The binder covers a largely hydrophobic stretch of β-strands on a CENP-V/GFA domain-containing protein from Sphingomonadales. Leucine, valine, methionine and phenylalanine side chains line this surface, and loops and helices add polar groups around it. The binder, a 64-residue helical miniprotein, meets it mainly with its second and third helices and the loop between them.

Target sequence: MSEAEAAGERRSGGCLCGSVRYETSWPPLLTGVCHCRHCQKQAGTAFSVLVAVPFAALERSGDLTVYEDGSESGNPVMRKFCGKCGSPVFSETPDGMAQGMIFIKAGTLDNPDELEPTVHFWTQSKQNWVTIPQGAVLLEKQ

Starting binder: LSEYLRRYAENGDQEAKRILIEQLEIILKAMAGAFPHPMTPKELREAAIALAELHAKMYREKHQ

Predicted structure:
Amino acid sequence: MSEAEAAGERRSGGCLCGSVRYETSWPPLLTGVCHCRHCQKQAGTAFSVLVAVPFAALERSGDLTVYEDGSESGNPVMRKFCGKCGSPVFSETPDGMAQGMIFIKAGTLDNPDELEPTVHFWTQSKQNWVTIPQGAVLLEKQ
Amino acid sequence: LSEYLRRYAENGDQEAKRILIEQLEIILKAMAGAFPHPMTPKELREAAIALAELHAKMYREKHQ
């Protein structure tokens, strides 16, 4: 554990069954909401909430199953989930890892009530009934 | 990232603002990176500027 990690705030989370656990630095680099159809289908939800954290600050345990989303594109999203209970836990991208960051599916945080998403991606694909809070930054096709 | 946000939000530090925007551009690109329609540099910068201002506003509201 680095001195920076020992001095900073930490948060924990994990999958539904508890087989996958993690601990990470807090606050996140950014919290965003993705409305793309891939996130809707992968999580079985109207959208996916992601926190970006430094990969070096992430401690994790347990076995993850990987779905490589978009492998033919050369820019896959590596969707990591618990193989026992199905909880999506992490998403990894080549660009994110090159910059030293990983994305946590924020619904797996032990205490998600402090989340403050500020950016919404792919709002062109947002489900009609969903309302985005006033003031958030919107990216229609990202 | 937090330190540059604090310096900008509390003191109007313009160098901190510039660095914050640059870091937000990197984060935004990484979070959007698997999508088939990547952001143009202009779109990315505009989004990063808007985020910097939103985060500074939120910071100031929490620290009043």
């Amino acid at each position: 554990m680095s001195e920076a990690e020992a001095a900073g705030e930490r948060r924990s989370g994990g999958c539904l069954c508890g087989s996958v656990r993690y601990e990470t630095s807090w606050p996140p680099l950014l919290t965003g909401v993705c409305h793309c159809r891939h996130c809707q289908k992968q999580a079985g939800t109207a959208f996916s909430v992601l926190v970006a954290v430094p990969f070096a600050a992430l401690e994790r345990s347990g076995d993850l199953t990987v779905y490589e989303d978009g492998s033919e594109s050369g820019n896959p999203v590596m969707r990591k989930f618990c193989g026992k209970c199905g909880s999506p836990v992490f998403s990894e991208t080549p660009d994110g890892m090159a910059q030293g960051m990983i994305f946590i599916k924020a619904g797996t945080l032990d205490n998600p009530d402090e989340l403050e998403p500020t950016v919404h991606f792919w709002t062109q694909s947002k489900q009609n009934w969903v309302t985005i809070p006033q003031g958030a930054v919107l990216l229609e096709k990202q | 990232l937090s330190e540059y946000l604090r310096r900008y939000a509390e003191n109007g530090d313009q160098e901190a603002k510039r660095i914050l925007i640059e870091q937000l551009e990197i984060i935004l690109k990484a979070m959007a990176g698997a999508f088939p329609h990547p952001m143009t540099p202009k779109e990315l910068r505009e989004a990063a500027i808007a985020l910097a201002e939103l985060h500074a506003k939120m910071y100031r509201e929490k620290h009043q």

All structures and binding effects here are computed, and confirming them would take experiments. Each candidate is made from and compared with the parent, the best design so far.

## Candidate 1: L54M and K62N

Together, L54M and K62N in helix 3 weaken predicted binding. Met54 keeps leucine's contact with target Thr118 and reaches Gly135 and Ala136, but the shorter, neutral Asn62 loses lysine's salt bridge to target Glu116. Either change could be responsible.

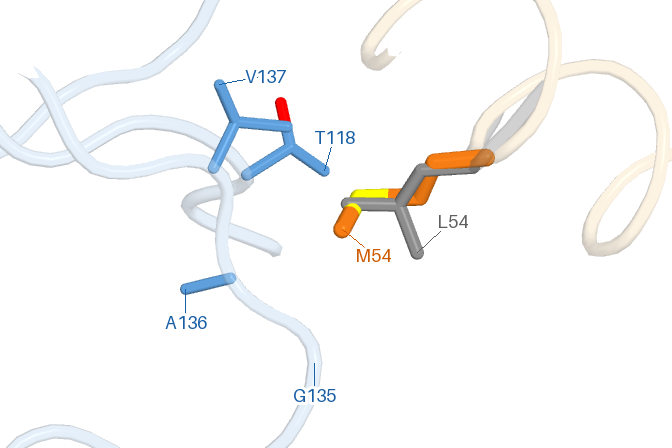
L54M, with the old side chain in gray, the new in orange, and target Thr118, Gly135, Ala136 and Val137 in blue. In every panel, a dashed line is a polar contact in that particular model; the discussion ignores those that don't recur across predictions.

## Candidate 2: P38H

P38H leaves predicted binding about the same. Pro38, in the binder's loop, has no lasting target contact, and histidine only grazes target Gln142. A contact gained between binder Phe35 and target Cys39 brings no evident benefit.

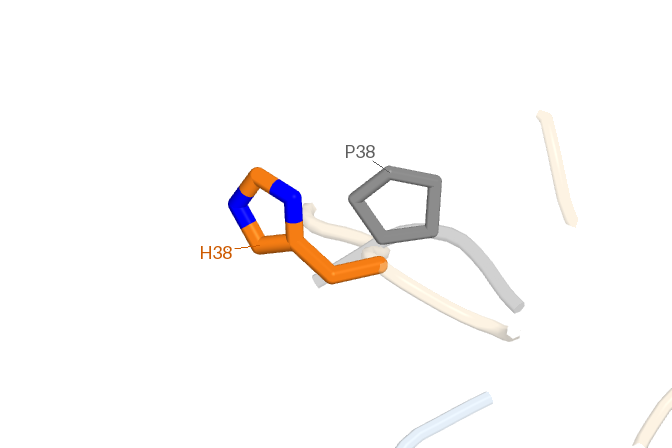
P38H, with no target residue near enough to draw.

## Candidate 3: A30Q

A30Q in helix 2 has little effect on expected affinity. Alanine rests against target Met101; glutamine also reaches Asp95, Gly96 and Gln99 and hydrogen-bonds to the Gly96 backbone. The cost of ordering and desolvating a flexible polar side chain may offset these additions.

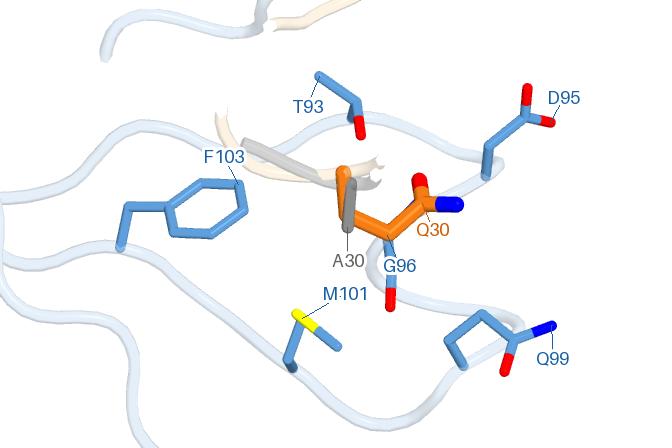
A30Q beside target Asp95, Gly96, Gln99 and Met101.

## Candidate 4: L54H

L54H is expected to reduce affinity. Histidine retains the contact with target Thr118 and adds Gly135, but its polar ring may suit this spot less well than leucine's aliphatic branch.

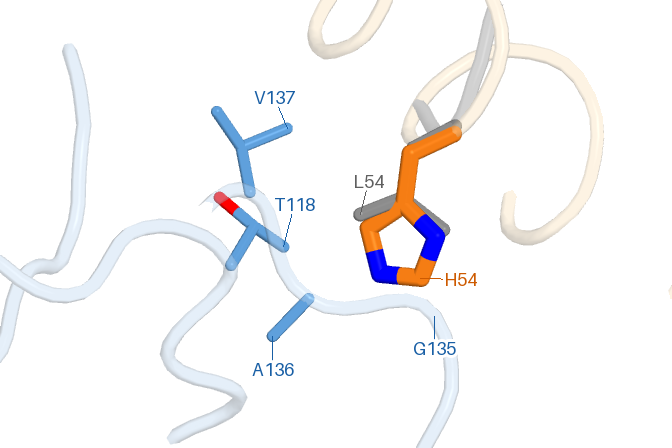
L54H near target Thr118 and Gly135.

## Candidate 5: A30Q and K62R

With A30Q and K62R, predicted binding is essentially unchanged. Binder Gln30 again bonds to the backbone of target Gly96, while Arg62 preserves the positive charge and the salt bridge to target Glu116.

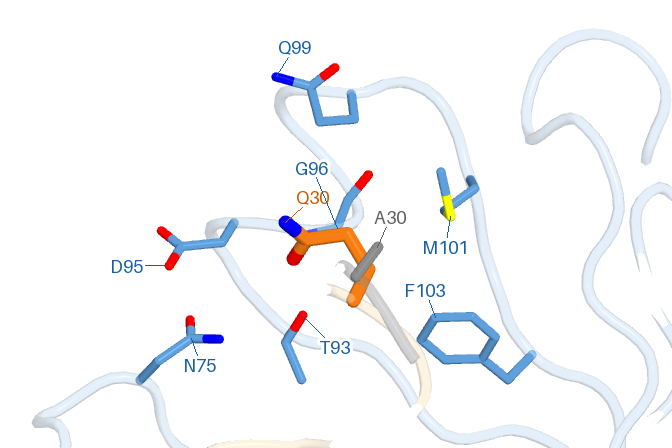
A30Q among target Asp95, Gly96, Gln99 and Met101.

## Candidate 6: P36G

P36G is expected to enhance affinity, and this candidate becomes the parent. The loop gives up proline's contact with target Trp122, and glycine makes no steady contact itself.

Packing changes along helix 2, however. Binder Met31 exchanges target Ala52 for Thr31 and Gly32, binder Ala30 gains target Phe103, and binder Leu28 and Ala32 lose target Phe121. Glycine's backbone freedom may let the helix settle more favorably on the strands.

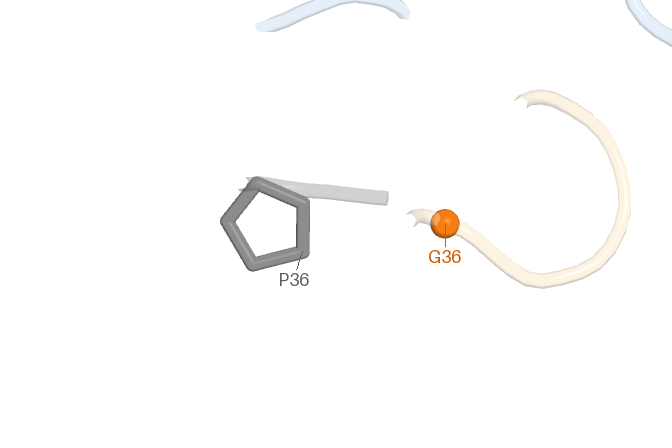
P36G, with the old binder laid onto the new pose and no target residue near enough to draw.

## Candidate 7: S2R

S2R in helix 1 makes little difference to predicted binding. Serine's hydrogen bond to target Glu5 gives way to arginine lying against target Pro27, apparently an even trade.

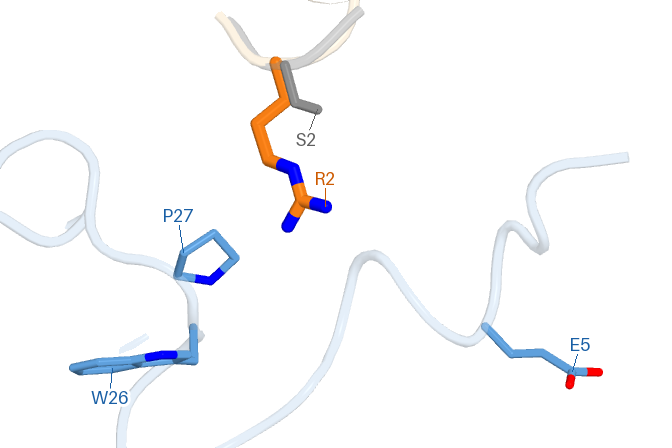
S2R near target Glu5, Trp26 and Pro27.

## Candidate 8: E3K and M39Y

Combining E3K and M39Y leaves expected affinity level with the parent's. Binder Lys3 gains a contact with target Glu3. In the loop, Met39 touches target Leu139 and Gln142, whereas Tyr39 lies against Phe121, Trp122 and Leu139 and hydrogen-bonds to the backbones of the latter two. The contacts do not explain the lack of gain.

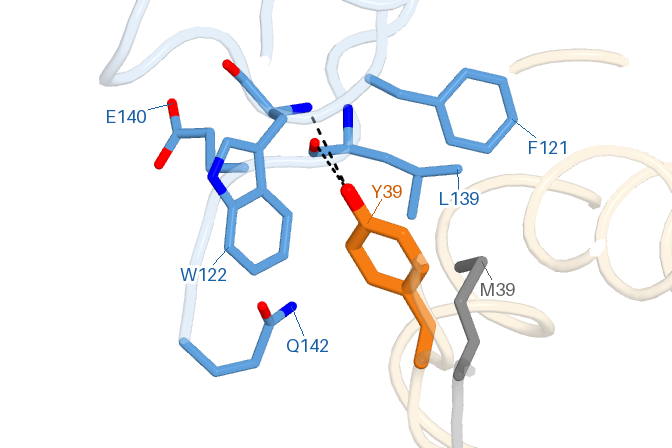
M39Y beside target Phe121, Trp122, Leu139 and Gln142.

## Candidate 9: F35A and E43R

F35A with E43R makes predicted binding much weaker. Binder Phe35 fills a site formed by target Gly32, Val33, Cys34, Cys39, Ser48, Leu50 and Phe121, of which alanine reaches only Cys34. The backbone of binder Ala34 also loses its hydrogen bond to target Arg79.

Arg43, like the glutamate it replaces, hydrogen-bonds to target Gln142, now through that residue's backbone. Removing the aromatic ring is the likelier cause, although the charge reversal may contribute.

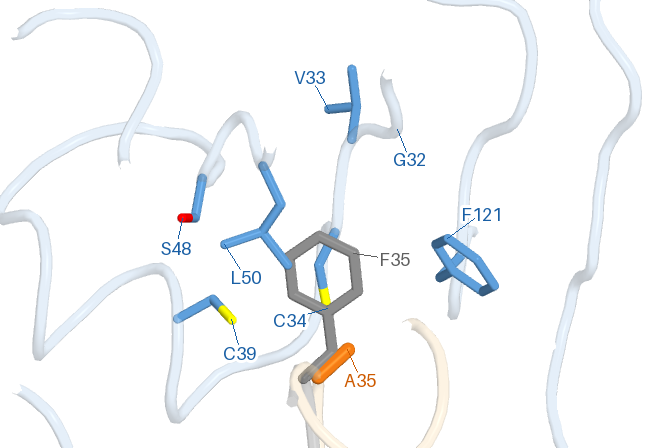
F35A amid target Val33, Cys34, Cys39, Leu50 and Phe121.

## Candidate 10: E3D and I26L

After E3D and I26L, predicted affinity holds steady. Neither acid at binder position 3 keeps a target contact. Ile26 rests on target Gln99, while Leu26 only brushes Gln99 and Met101, suggesting that close packing here matters little.

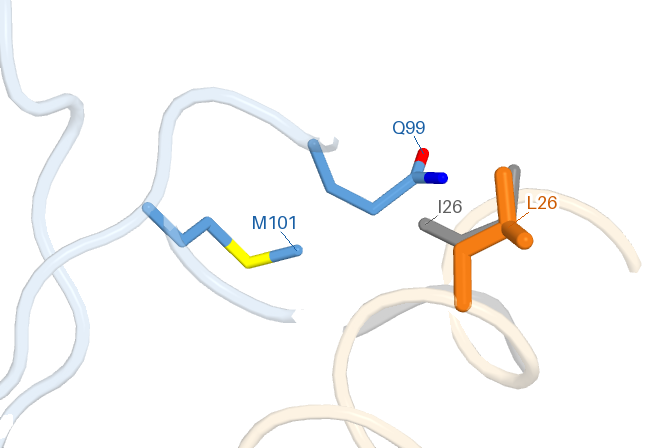
I26L beside target Gln99 and Met101.

## Candidate 11: S2F and G33S

S2F and G33S together are predicted to be roughly neutral. Binder Phe2 replaces the hydrogen bond to target Glu5 with nonpolar contacts to Pro27 and Leu29. Binder Ser33, like glycine, merely skims target Val77 and Thr93, adding a faint touch on Asp95.

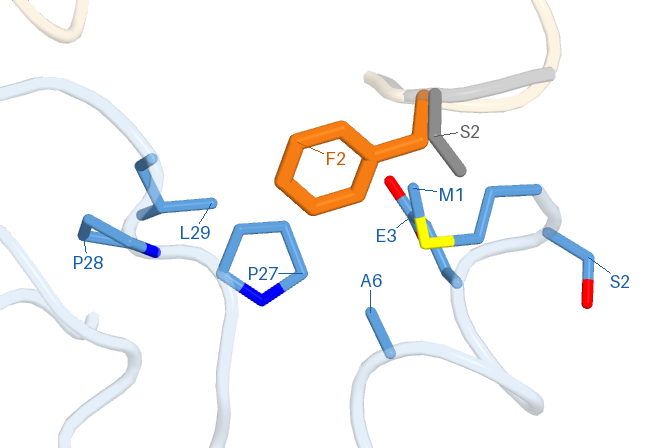
S2F near target Pro27, Pro28 and Leu29.

## Candidate 12: A34W

A34W lowers expected affinity. Alanine sits against target Phe103, with its backbone bonded to target Arg79. Tryptophan keeps Phe103 and adds Val77 and Thr93, but the hydrogen bond disappears and the binder shifts, its Met31 losing target Thr31 and Gly32. The indole is probably too bulky for the parent's pose.

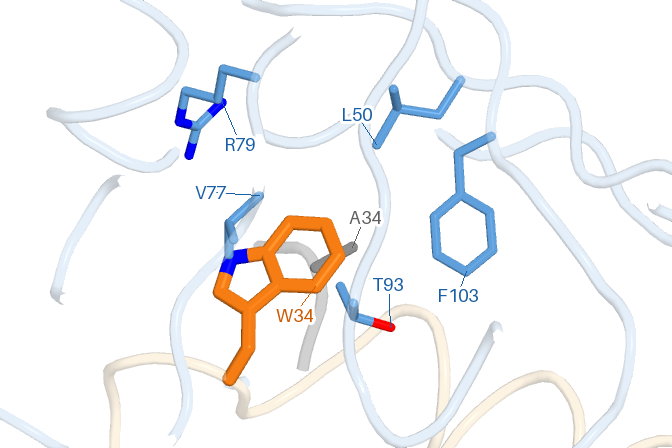
A34W near target Val77, Arg79, Thr93 and Phe103, with the old binder laid onto the new pose.

## Candidate 13: A30Q and P38H

Pairing A30Q with P38H strengthens predicted binding, and both join P36G in the new parent. Gln30 keeps alanine's contacts with target Met101 and Phe103 and adds Asp95, Gly96 and Gln99, with a hydrogen bond to the Gly96 backbone. His38, like proline, has no stable target contact, but its neighbor His37 gains target Cys34.

Each change alone is about neutral in the starting design, so the gain may depend on their combination, on Gly36, or on both.

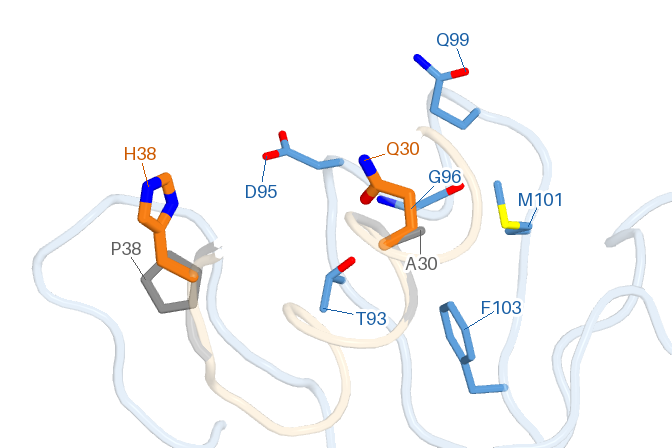
A30Q and P38H, with target Asp95, Gly96, Gln99, Met101 and Phe103.

## Candidate 14: L54Y

With L54Y, predicted binding is weaker. Tyrosine keeps leucine's contacts with target Thr118 and Gly135 and adds Ala136, while binder Ala47 gains target Leu139. As with histidine, a wider reach does not help, which suggests that leucine's compact, nonpolar shape fits better.

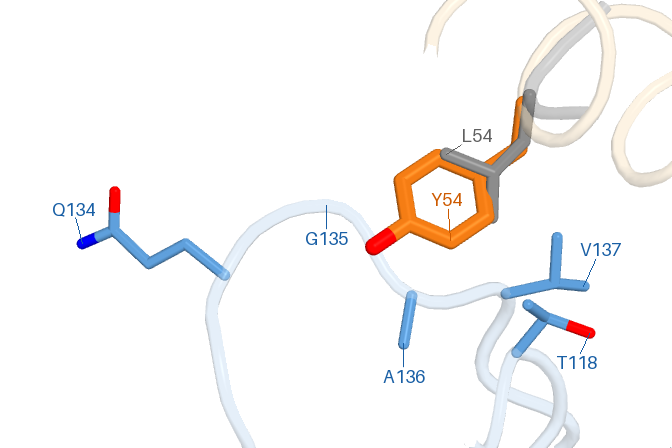
L54Y beside target Thr118, Gly135 and Ala136.

## Candidate 15: S2R and Q30G

S2R and Q30G leave modelled affinity about where it is. Gly30 gives up glutamine's hydrogen bond and most of its packing, while Arg2 reaches target Ala6 and Pro27, where this parent's serine has no steady contact. Binder His37 leaves target Cys34, and both it and binder Gly36 hydrogen-bond to target Glu72. These gains may compensate, or Gln30 may contribute little by itself.

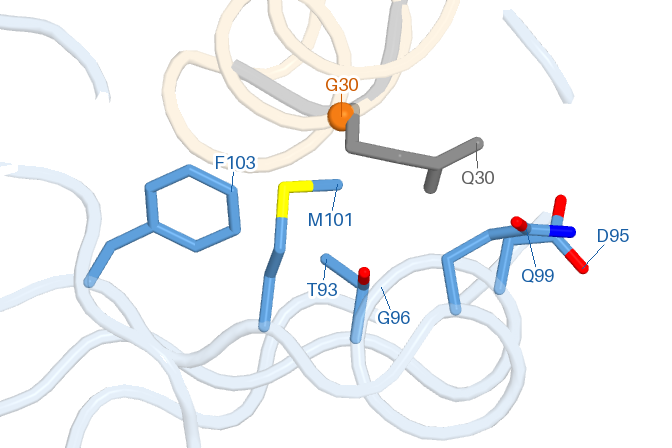
Q30G near target Gly96, Met101 and Phe103.

## Candidate 16: A32G and F35I

A32G and F35I together are expected to reduce affinity. Binder Ala32 contacts target Phe121 in this parent, but glycine scarcely reaches it. Ile35 retains target Cys34, Cys39, Leu50 and Phe121 while losing Gly32, Val33 and Ser48, and the bond from binder Ala34 to target Arg79 is lost. An underfilled site and glycine's low helix propensity are both plausible causes.

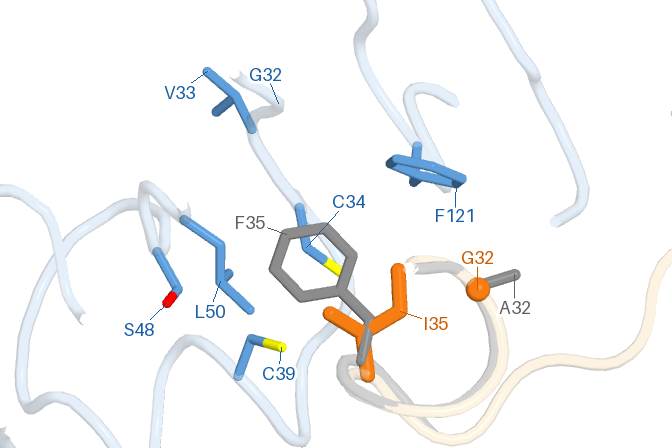
F35I and A32G, with target Cys34, Cys39, Leu50 and Phe121.

## Candidate 17: Q30K

Q30K produces no appreciable shift in predicted binding. Lysine covers the same target residues as glutamine without bonding to the backbone of target Gly96, and binder His37 loses target Cys34. Neither interaction therefore appears essential.

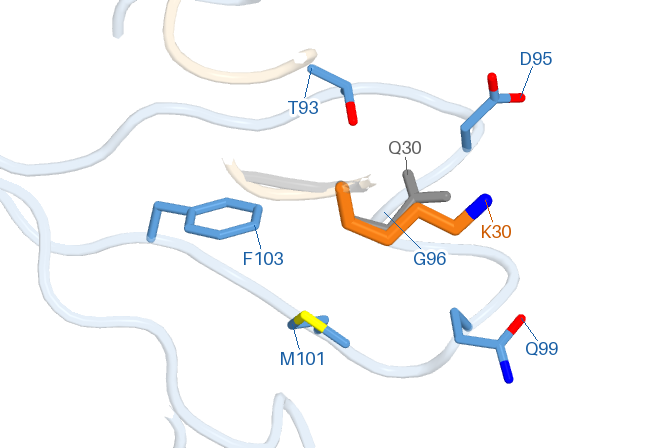
Q30K among target Asp95, Gly96, Gln99 and Met101.

## Candidate 18: A32E

A32E is expected to reduce affinity sharply. Glutamate still meets target Phe121, as alanine does, and binder His37 loses target Gln142. The likely penalty is partly stripping water from a carboxylate placed against a nonpolar ring.

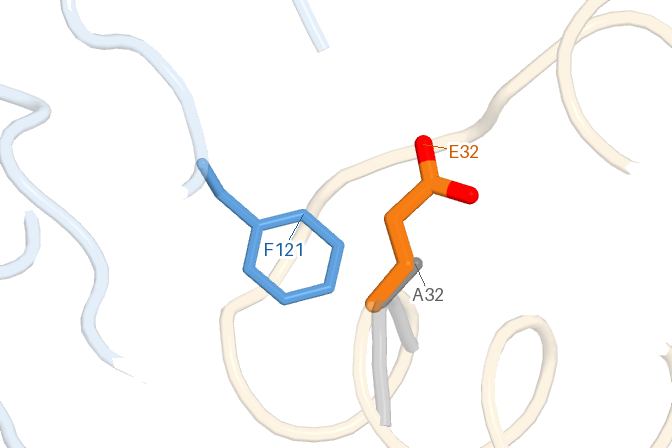
A32E beside target Phe121.

## Candidate 19: I26L

I26L alone leaves predicted affinity much the same. Leucine keeps isoleucine's contact with target Gln99 and adds Met101, so either isomer seems to serve.

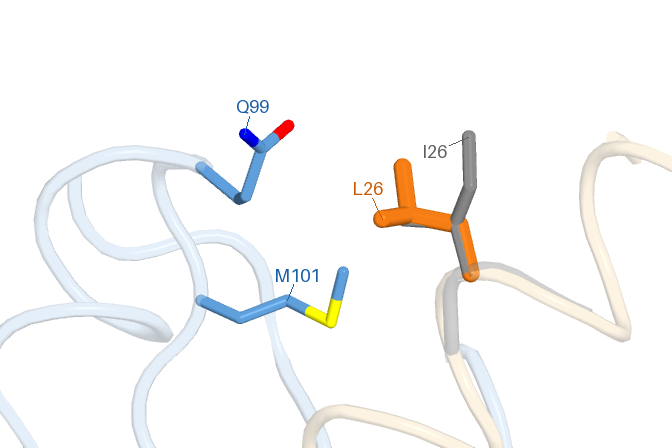
I26L near target Gln99 and Met101.

## The resulting design

Candidate 13, carrying A30Q, P36G and P38H, is the best overall. Its predicted binding is far stronger than the starting design's, and its interface is modelled with confidence.

Final binder: LSEYLRRYAENGDQEAKRILIEQLEIILKQMAGAFGHHMTPKELREAAIALAELHAKMYREKHQ

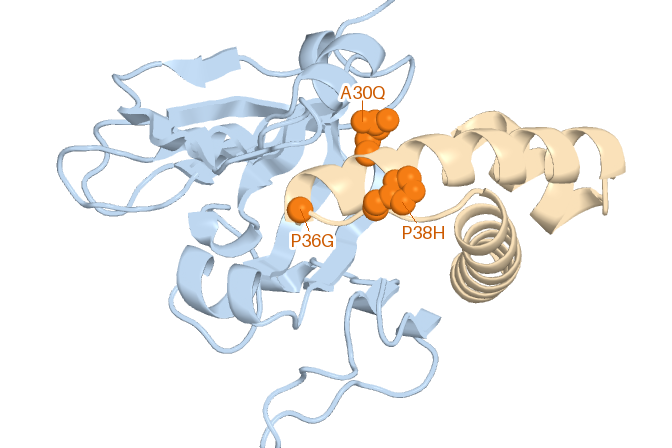
The final complex, with the target in pale blue, the binder in pale orange, and side chains that differ from the start as orange spheres.

## What this target wants from a binder

The predictions favor a hydrophobic helix face on the target's strands. Binder Phe35 fills the site around target Cys34, Leu50 and Phe121, and both candidates that shrink it fare worse, though each carries a second change. Binder Ile27, Leu28, Met31 and Leu51 gather around target Leu30, but their roles are inferred from contacts alone. Along helix 3, the favored design sets Leu54 and a hydrogen-bonding His55 against target Thr118, with a positive side chain at position 62 facing target Glu116.

Alanine is preferred at binder positions 32 and 34, and glycine over proline at 36. Gln30 and His38 help as a pair in that background, although position 30 tolerates quite different side chains, as do positions 2 and 3. The predictions argue against a negative charge at binder position 32, a bulky ring at 34 and polar rings at 54, even where the larger side chain touches more of the target.